Scientist: The target is a CheW-like domain-containing protein from Cyanobacteriota, possibly just one domain: MLLLLFHLGDERYAIDGTKVVEIIPQVLLRKLYQAPKYVAGVFNYRSKIVPAIDLCYLIGEYPCRHCLSTRIIIVNYPMPDGTTRYLGLMAERVTDTLYKSEEEWMSTEVSSEVAAYFGEMIPEKDGMIQRLRVDKLLSDAQRSWLLPENRSQ

The starting design is a 68-residue minibinder: SNIIIIRIKLLDGTEVSLDADKNSGDYKEKVEEFKKQLNALIKRFENNKLYQQFVRFLKRIIKIVEKQ

Predicted structure:
Amino acid sequence: MLLLLFHLGDERYAIDGTKVVEIIPQVLLRKLYQAPKYVAGVFNYRSKIVPAIDLCYLIGEYPCRHCLSTRIIIVNYPMPDGTTRYLGLMAERVTDTLYKSEEEWMSTEVSSEVAAYFGEMIPEKDGMIQRLRVDKLLSDAQRSWLLPENRSQ
Amino acid sequence: SNIIIIRIKLLDGTEVSLDADKNSGDYKEKVEEFKKQLNALIKRFENNKLYQQFVRFLKRIIKIVEKQ
């Protein structure tokens, strides 16, 4: 699997590289009234209003540091109807890519609503890398709030 | 759902798992046995610099099951 690597604080994380649309620098985000704390805001991307979430806050309950290496990873987020929506993931030290055979991975499965996004743990020479399941980053309630299904007509 | 499933399999084939119904009468017993197994893994790896993120992950899982 091809992986995109990044950090949340001192911990290394990865997502499936095939979910990534683009990595952009931090753009000015418009804050949302009464949004949950893990919601960094919204921004305009390819003529769409795209929400951004702060992965440091979502996973670790602290905000990302706003340094030059902090980026927004734009992903295709799967919706229940089979379509995808853009979602911005703010993460620290967005770095290189890594290809790893899945046979080298420590297998995990978590079905809890709070932690379903934790995937496999990947041993590397400099320590472990935690894979996140992009499609499980948001609970059903979080997704419904942040990415309402196409709209009420 | 009321079902909690957590499975962790190491490269050496060691597996620690929880598969429990939160409404079952044996739920607390299953959680305590699972936490005991996770704490044994934490103790095994706590002094290994390469496994510190895994140790923190296991501690995070313990907190999650304590809140359930």

Where do they meet?

Colleague: The binder's first strand pairs with the target's strand and adjoining loop, from Ser107 to Ser111. Its second helix and the preceding loop cover the target's Met106, Phe118, Met121 and Met128, with target Glu11 alongside. All structures and outcomes here are computed predictions, with no binding measured. Each variant is compared with the parent, the best design so far.

Scientist: What does Ile8→Val do in the binder's first strand?

Colleague: It is predicted to be tolerated, and the parent stays. Ile8 rests against target Thr108, whereas the shorter valine only grazes target Ser107, so that packing seems dispensable.

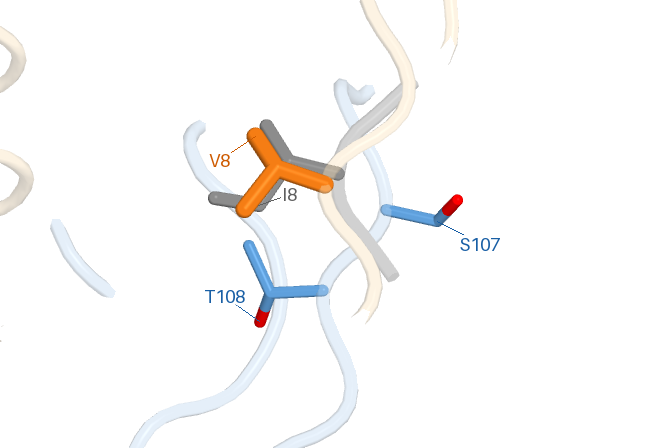
Ile8→Val beside target Ser107 and Thr108, with the old side chain gray, the new one orange and target residues blue. In every panel, a dashed line is a polar contact in that particular model; a bond that most other predictions lack is treated as absent in the text.

Scientist: And Ile5→Arg + Leu50→Ile, in the strand and the loop before the second helix?

Colleague: The pair comes out level and is not kept. Arg5 preserves the hydrogen bonds to target Ser111. Ile50 trades target Asp126 for Pro123 while retaining the backbone bond to target Met128. Backbone bonding can survive a change of side chain, which may explain the tie.

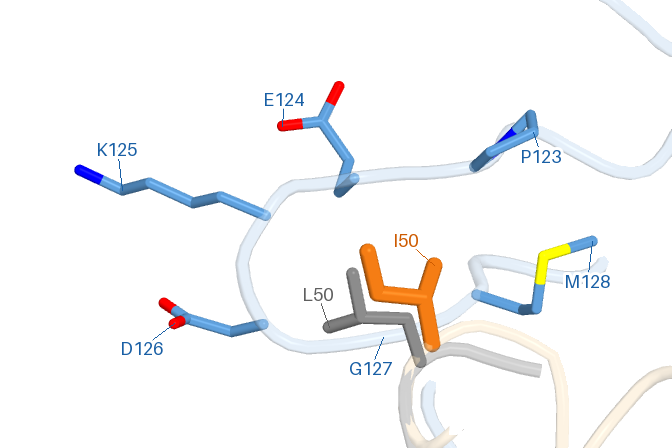
Leu50→Ile with target residues Pro123 through Met128.

Scientist: What about Arg7→His, also in the strand?

Colleague: The prediction barely moves, so Arg7 stays. Histidine gives up the salt bridge to target Glu109 but lies against that residue and keeps their backbone hydrogen bond. The charge pair appears optional.

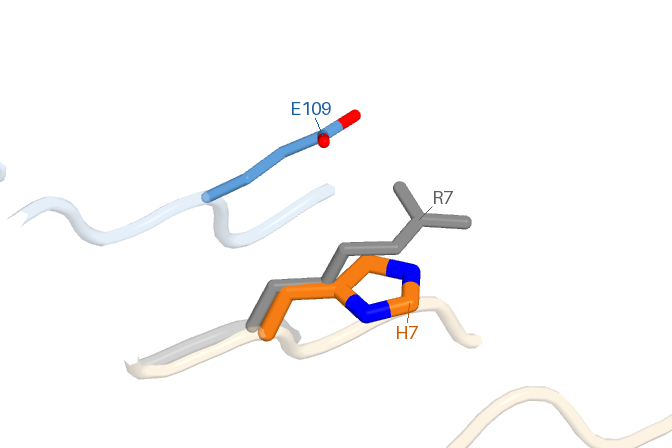
Arg7→His with target Glu109.

Scientist: How does Tyr51→Phe + Phe57→Arg fare, in the loop and second helix?

Colleague: It falls far behind in the prediction. In the parent, Tyr51 touches target Met128, and Phe57 sits against target Thr108, Phe118 and Met121. The variant has no reliable placement. A charge on that largely nonpolar patch is a plausible cause, but the substitutions are not separated.

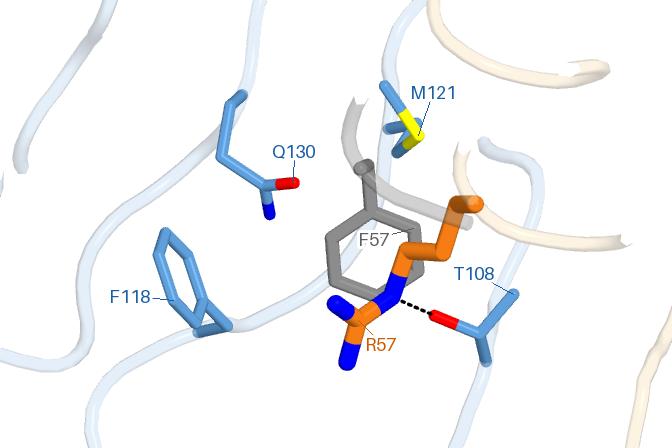
Phe57→Arg with target Thr108, Phe118, Met121 and Gln130.

Scientist: And Phe57→Ser + Gln68→Phe, the latter at the binder's C-terminus?

Colleague: That is predicted to be severely damaging, and the binding arrangement becomes uncertain. Gln68 only brushes target Ser112, so I suspect the loss of the Phe57 ring more.

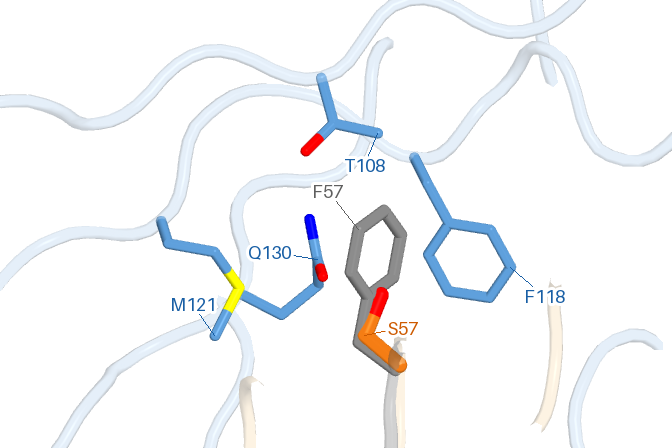
Phe57→Ser near target Thr108, Phe118, Met121 and Gln130.

Scientist: What does Phe57→Ser do alone?

Colleague: It too comes out far behind, without a dependable pose, so this substitution suffices for the damage. Small, polar serine presumably cannot cover the target's Thr108, Phe118 and Met121 as the ring does.

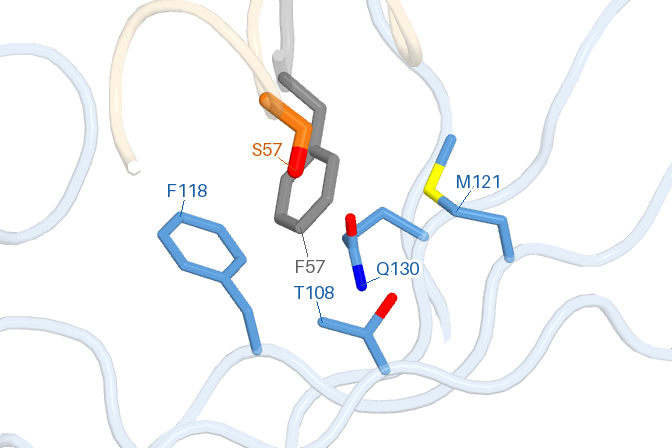
The single substitution Phe57→Ser with target Thr108, Phe118, Met121 and Gln130.

Scientist: How about Ile8→Ser + Tyr51→Asn?

Colleague: The prediction puts it behind, and where it would sit is unclear. Smaller polar residues replace the ones touching target Thr108 and Met128. Lost hydrophobic surface or a less stable binder strand could be responsible, but neither substitution can be singled out.

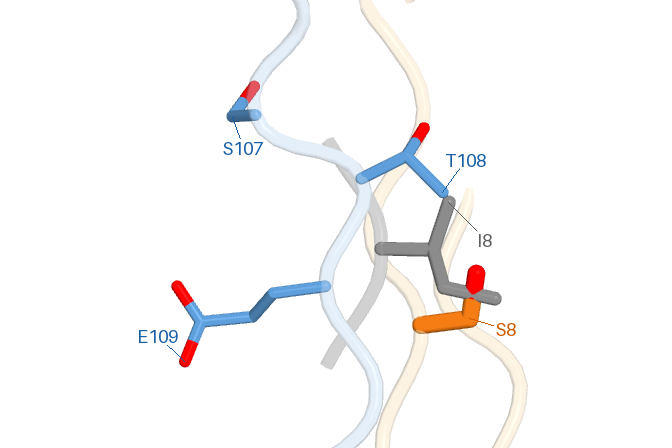
Ile8→Ser with target Ser107, Thr108 and Glu109.

Scientist: What happens with Ile5→Phe in the strand?

Colleague: It comes out ahead in the prediction and becomes the parent. Phe5 keeps the hydrogen bonds to target Ser111 and adds packing against target Glu109. Binder Tyr51 gains target Met106, while binder Leu50 loses its touch on target Gly127 and its backbone bond to Met128. With such mixed changes, the ring's added surface is only a possible explanation.

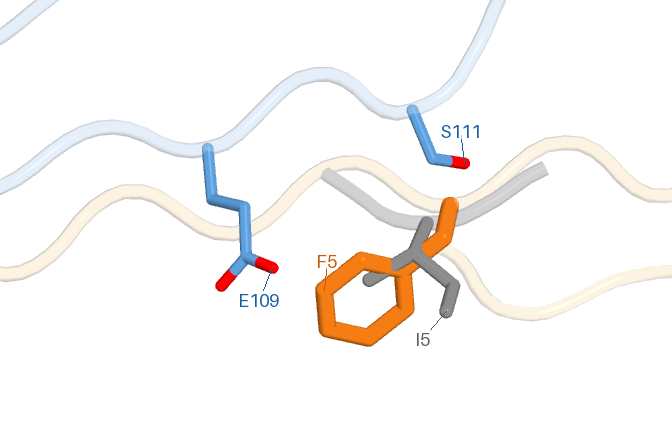
Ile5→Phe with target Glu109 and Ser111.

Scientist: And its neighbor, Ile6→Arg?

Colleague: Heavy damage is predicted. Ile6 nestles against target Val110, while arginine loses that contact and merely skims target Glu109. Adjacent strand residues point opposite ways, and this one probably faces a nonpolar environment that suits a charge poorly.

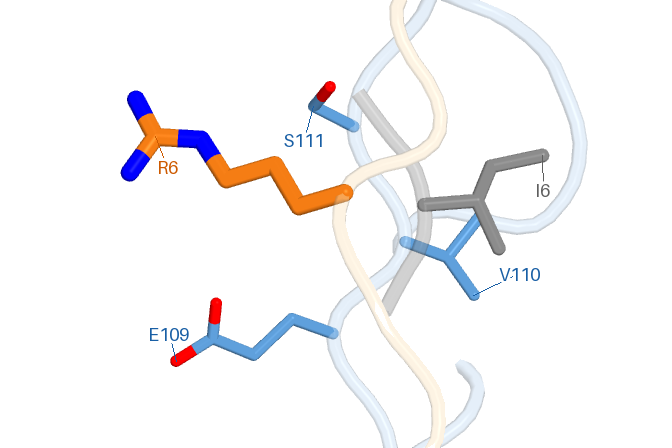
Ile6→Arg with target Glu109, Val110 and Ser111.

Scientist: What about Ile64→Phe, late in the second helix?

Colleague: It lands far behind in the prediction. Ile64 lightly touches target Val114 and Ala115. Phenylalanine presses against target Ser112 and Val114, but binder Phe57 loses target Met121. The extra bulk may shift the helix away from a more valuable contact.

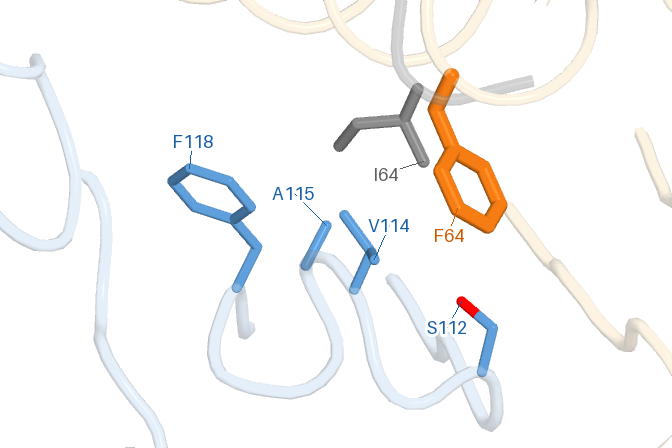
Ile64→Phe with target Ser112, Val114, Ala115 and Phe118.

Scientist: And Phe54→Ile, earlier in that helix?

Colleague: This is predicted to be very damaging. Isoleucine still meets target Met106 and Met121 and even adds Met128, although binder Leu11 and Tyr51 both lose target Met106. The contacts alone hardly explain so large a drop. Perhaps a flat ring fits among the methionines better than a branched side chain.

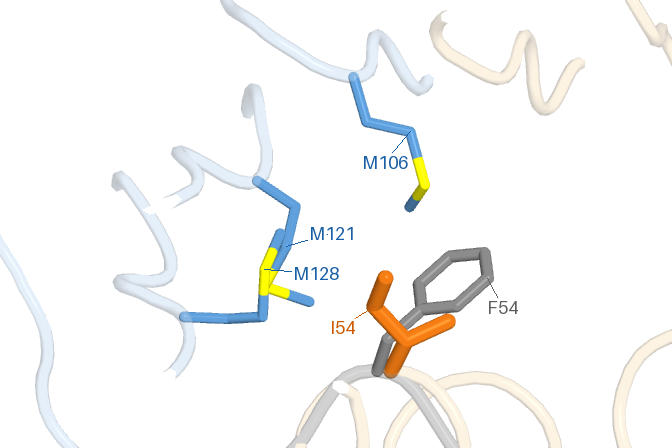
Phe54→Ile with target Met106, Met121 and Met128.

Scientist: How does Phe57→Tyr + Ile61→Arg do, both in that helix?

Colleague: It trails far behind in the prediction, with no trustworthy placement. Tyrosine adds a hydroxyl where Phe57 meets the target's nonpolar patch, and arginine puts a charge where Ile61 just reaches target Val110. Either could be costly, so tyrosine alone remains an open question.

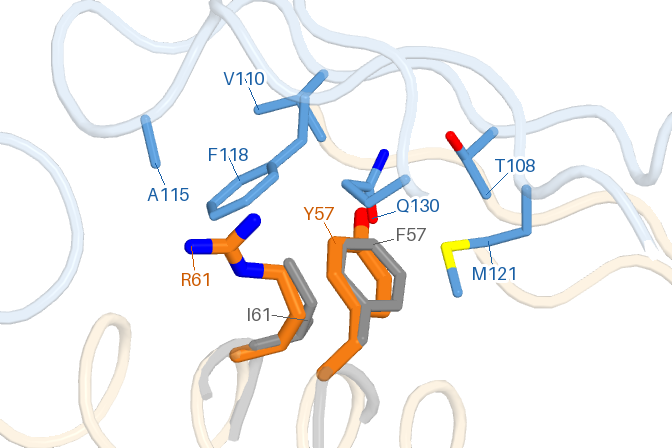
Phe57→Tyr + Ile61→Arg with target Thr108, Val110, Ala115, Phe118, Met121 and Gln130.

Scientist: What about Leu11→Gln + Leu50→Tyr, both in binder loops?

Colleague: The pair is predicted to be advantageous and becomes the parent. Leu11 lies against target Glu104, Trp105 and Met106; glutamine keeps Met106 and hydrogen-bonds to the Glu104 backbone. Leu50 touches only target Asp126, whereas tyrosine hydrogen-bonds to the target's Glu124 backbone, leans on Gly127 and Met128, and restores the backbone bond to Met128.

Binder Gln53 also gains a hydrogen bond to target Glu11 and packing on Met121 and Gln130, while binder Arg56 loses its salt bridge to that glutamate. Both new side chains seem suited to exposed target backbone, but this variant cannot divide the credit.

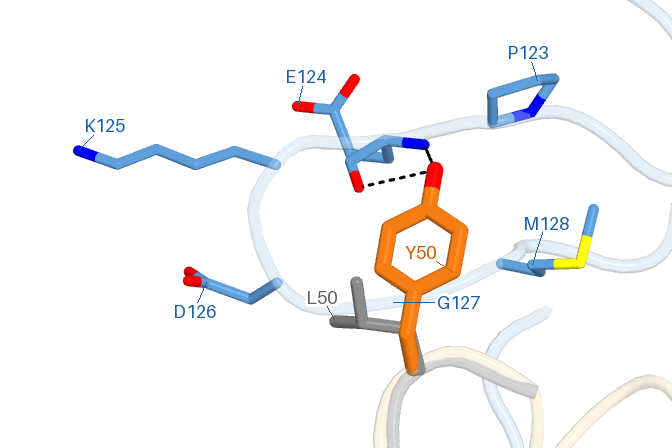
Leu50→Tyr with target residues Pro123 through Met128.

Scientist: On that parent, what does Phe5→Arg do?

Colleague: It comes out about even, and Phe5 stays. Arginine loses the ring's packing on target Glu109 and Ser111 but keeps the hydrogen bonds to Ser111. The ring is apparently not essential here, which cautions against attributing its earlier gain to packing alone.

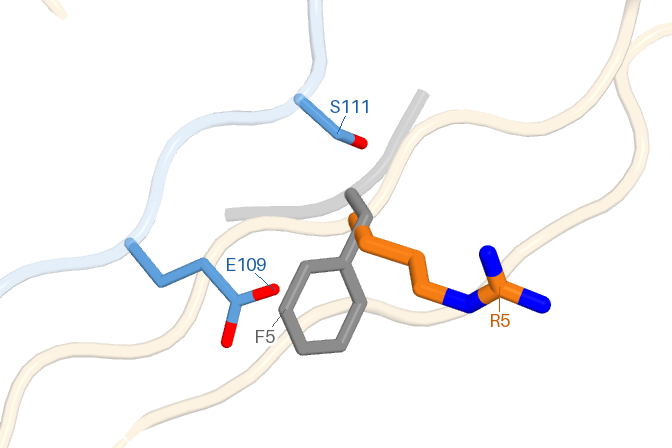
Phe5→Arg with target Glu109 and Ser111.

Scientist: And Phe57→Arg + Gln68→Ile?

Colleague: The predicted damage is large. Arg57 still touches target Phe118 and hydrogen-bonds to Gln130, but abandons Thr108 and Met121. Binder Gln53 loses its new bond to target Glu11 and its packing on Met128 and Gln130. Position 68 remains marginal, so the likelier cause is that a polar bond cannot replace the Phe57 ring.

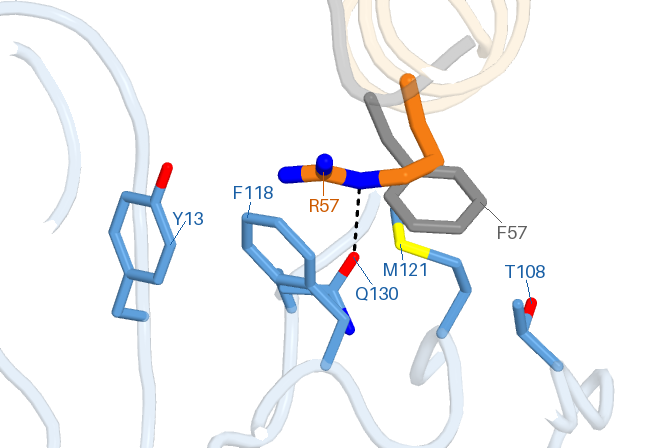
Phe57→Arg with target Tyr13, Thr108, Phe118, Met121 and Gln130.

Scientist: What about Ile62→Met in the second helix?

Colleague: It is predicted to be tolerated, with no gain, and is not kept. Neither side chain makes lasting contact with the target, which probably explains the indifference.

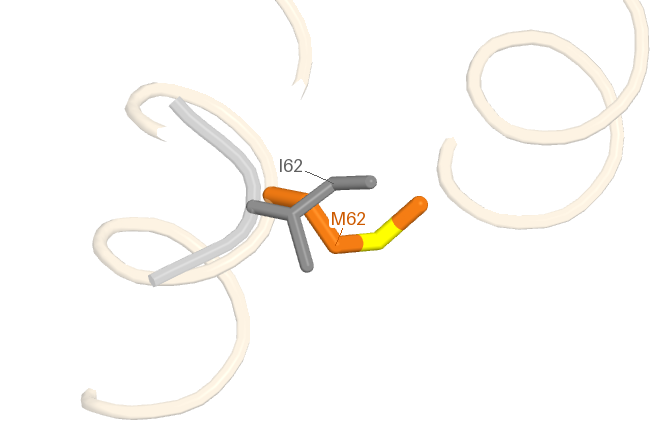
Ile62→Met, with no target residue close enough to be drawn.

Scientist: And Tyr50→Leu, with binder Gln11 still in place?

Colleague: It comes out behind in the prediction. Leucine touches only target Asp126, losing the hydrogen bonds to Glu124 and Met128 and the packing on Gly127 and Met128. Binder Gln53 loses its recent gains, although the salt bridge from binder Arg56 to target Glu11 returns. This isolates a contribution from Tyr50, which may anchor the loop and position the helix.

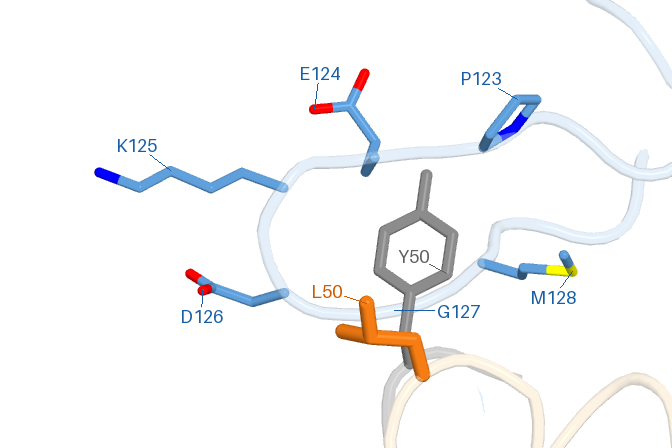
Tyr50→Leu with target residues Pro123 through Met128.

Scientist: Which design is best overall?

Colleague: The one carrying Ile5→Phe + Leu11→Gln + Leu50→Tyr comes out far ahead of the start, with a confidently predicted interface: SNIIFIRIKLQDGTEVSLDADKNSGDYKEKVEEFKKQLNALIKRFENNKYYQQFVRFLKRIIKIVEKQ

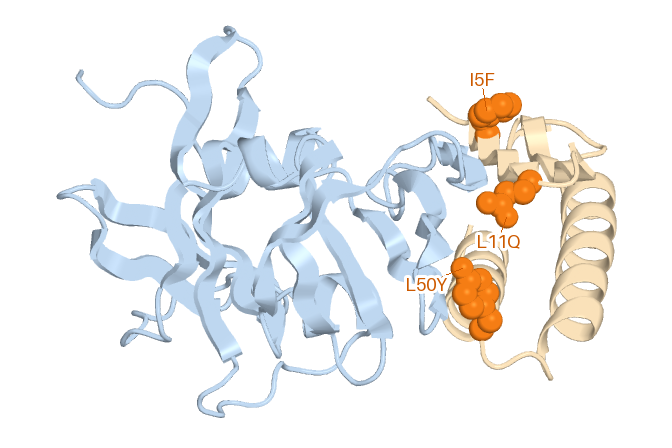
The final complex, with the target pale blue, the binder pale orange and side chains that differ from the start as orange spheres.

Scientist: So what does this target want from a binder?

Colleague: The predictions favor a strand whose backbone pairs, at binder positions 5, 7 and 9, with target Ser111, Glu109 and Ser107. Side chains at 5 and 7 have some latitude, with phenylalanine beating isoleucine at 5, while 6 favors a nonpolar residue against target Val110. In the helix, they favor phenylalanine at 54 and 57, covering the target's Met106, Thr108, Phe118 and Met121.

Around that core, tyrosine is preferred at binder position 50, where it reaches the target's Glu124 backbone and Met128. Binder Gln11 bonds to target Glu104, and binder Gln53 and Arg60 engage target Glu11, though their individual worth is not established. The predictions argue against arginine at 6, a small or charged residue at 57, isoleucine at 54 and a bulky ring at 64, even where these make new contacts.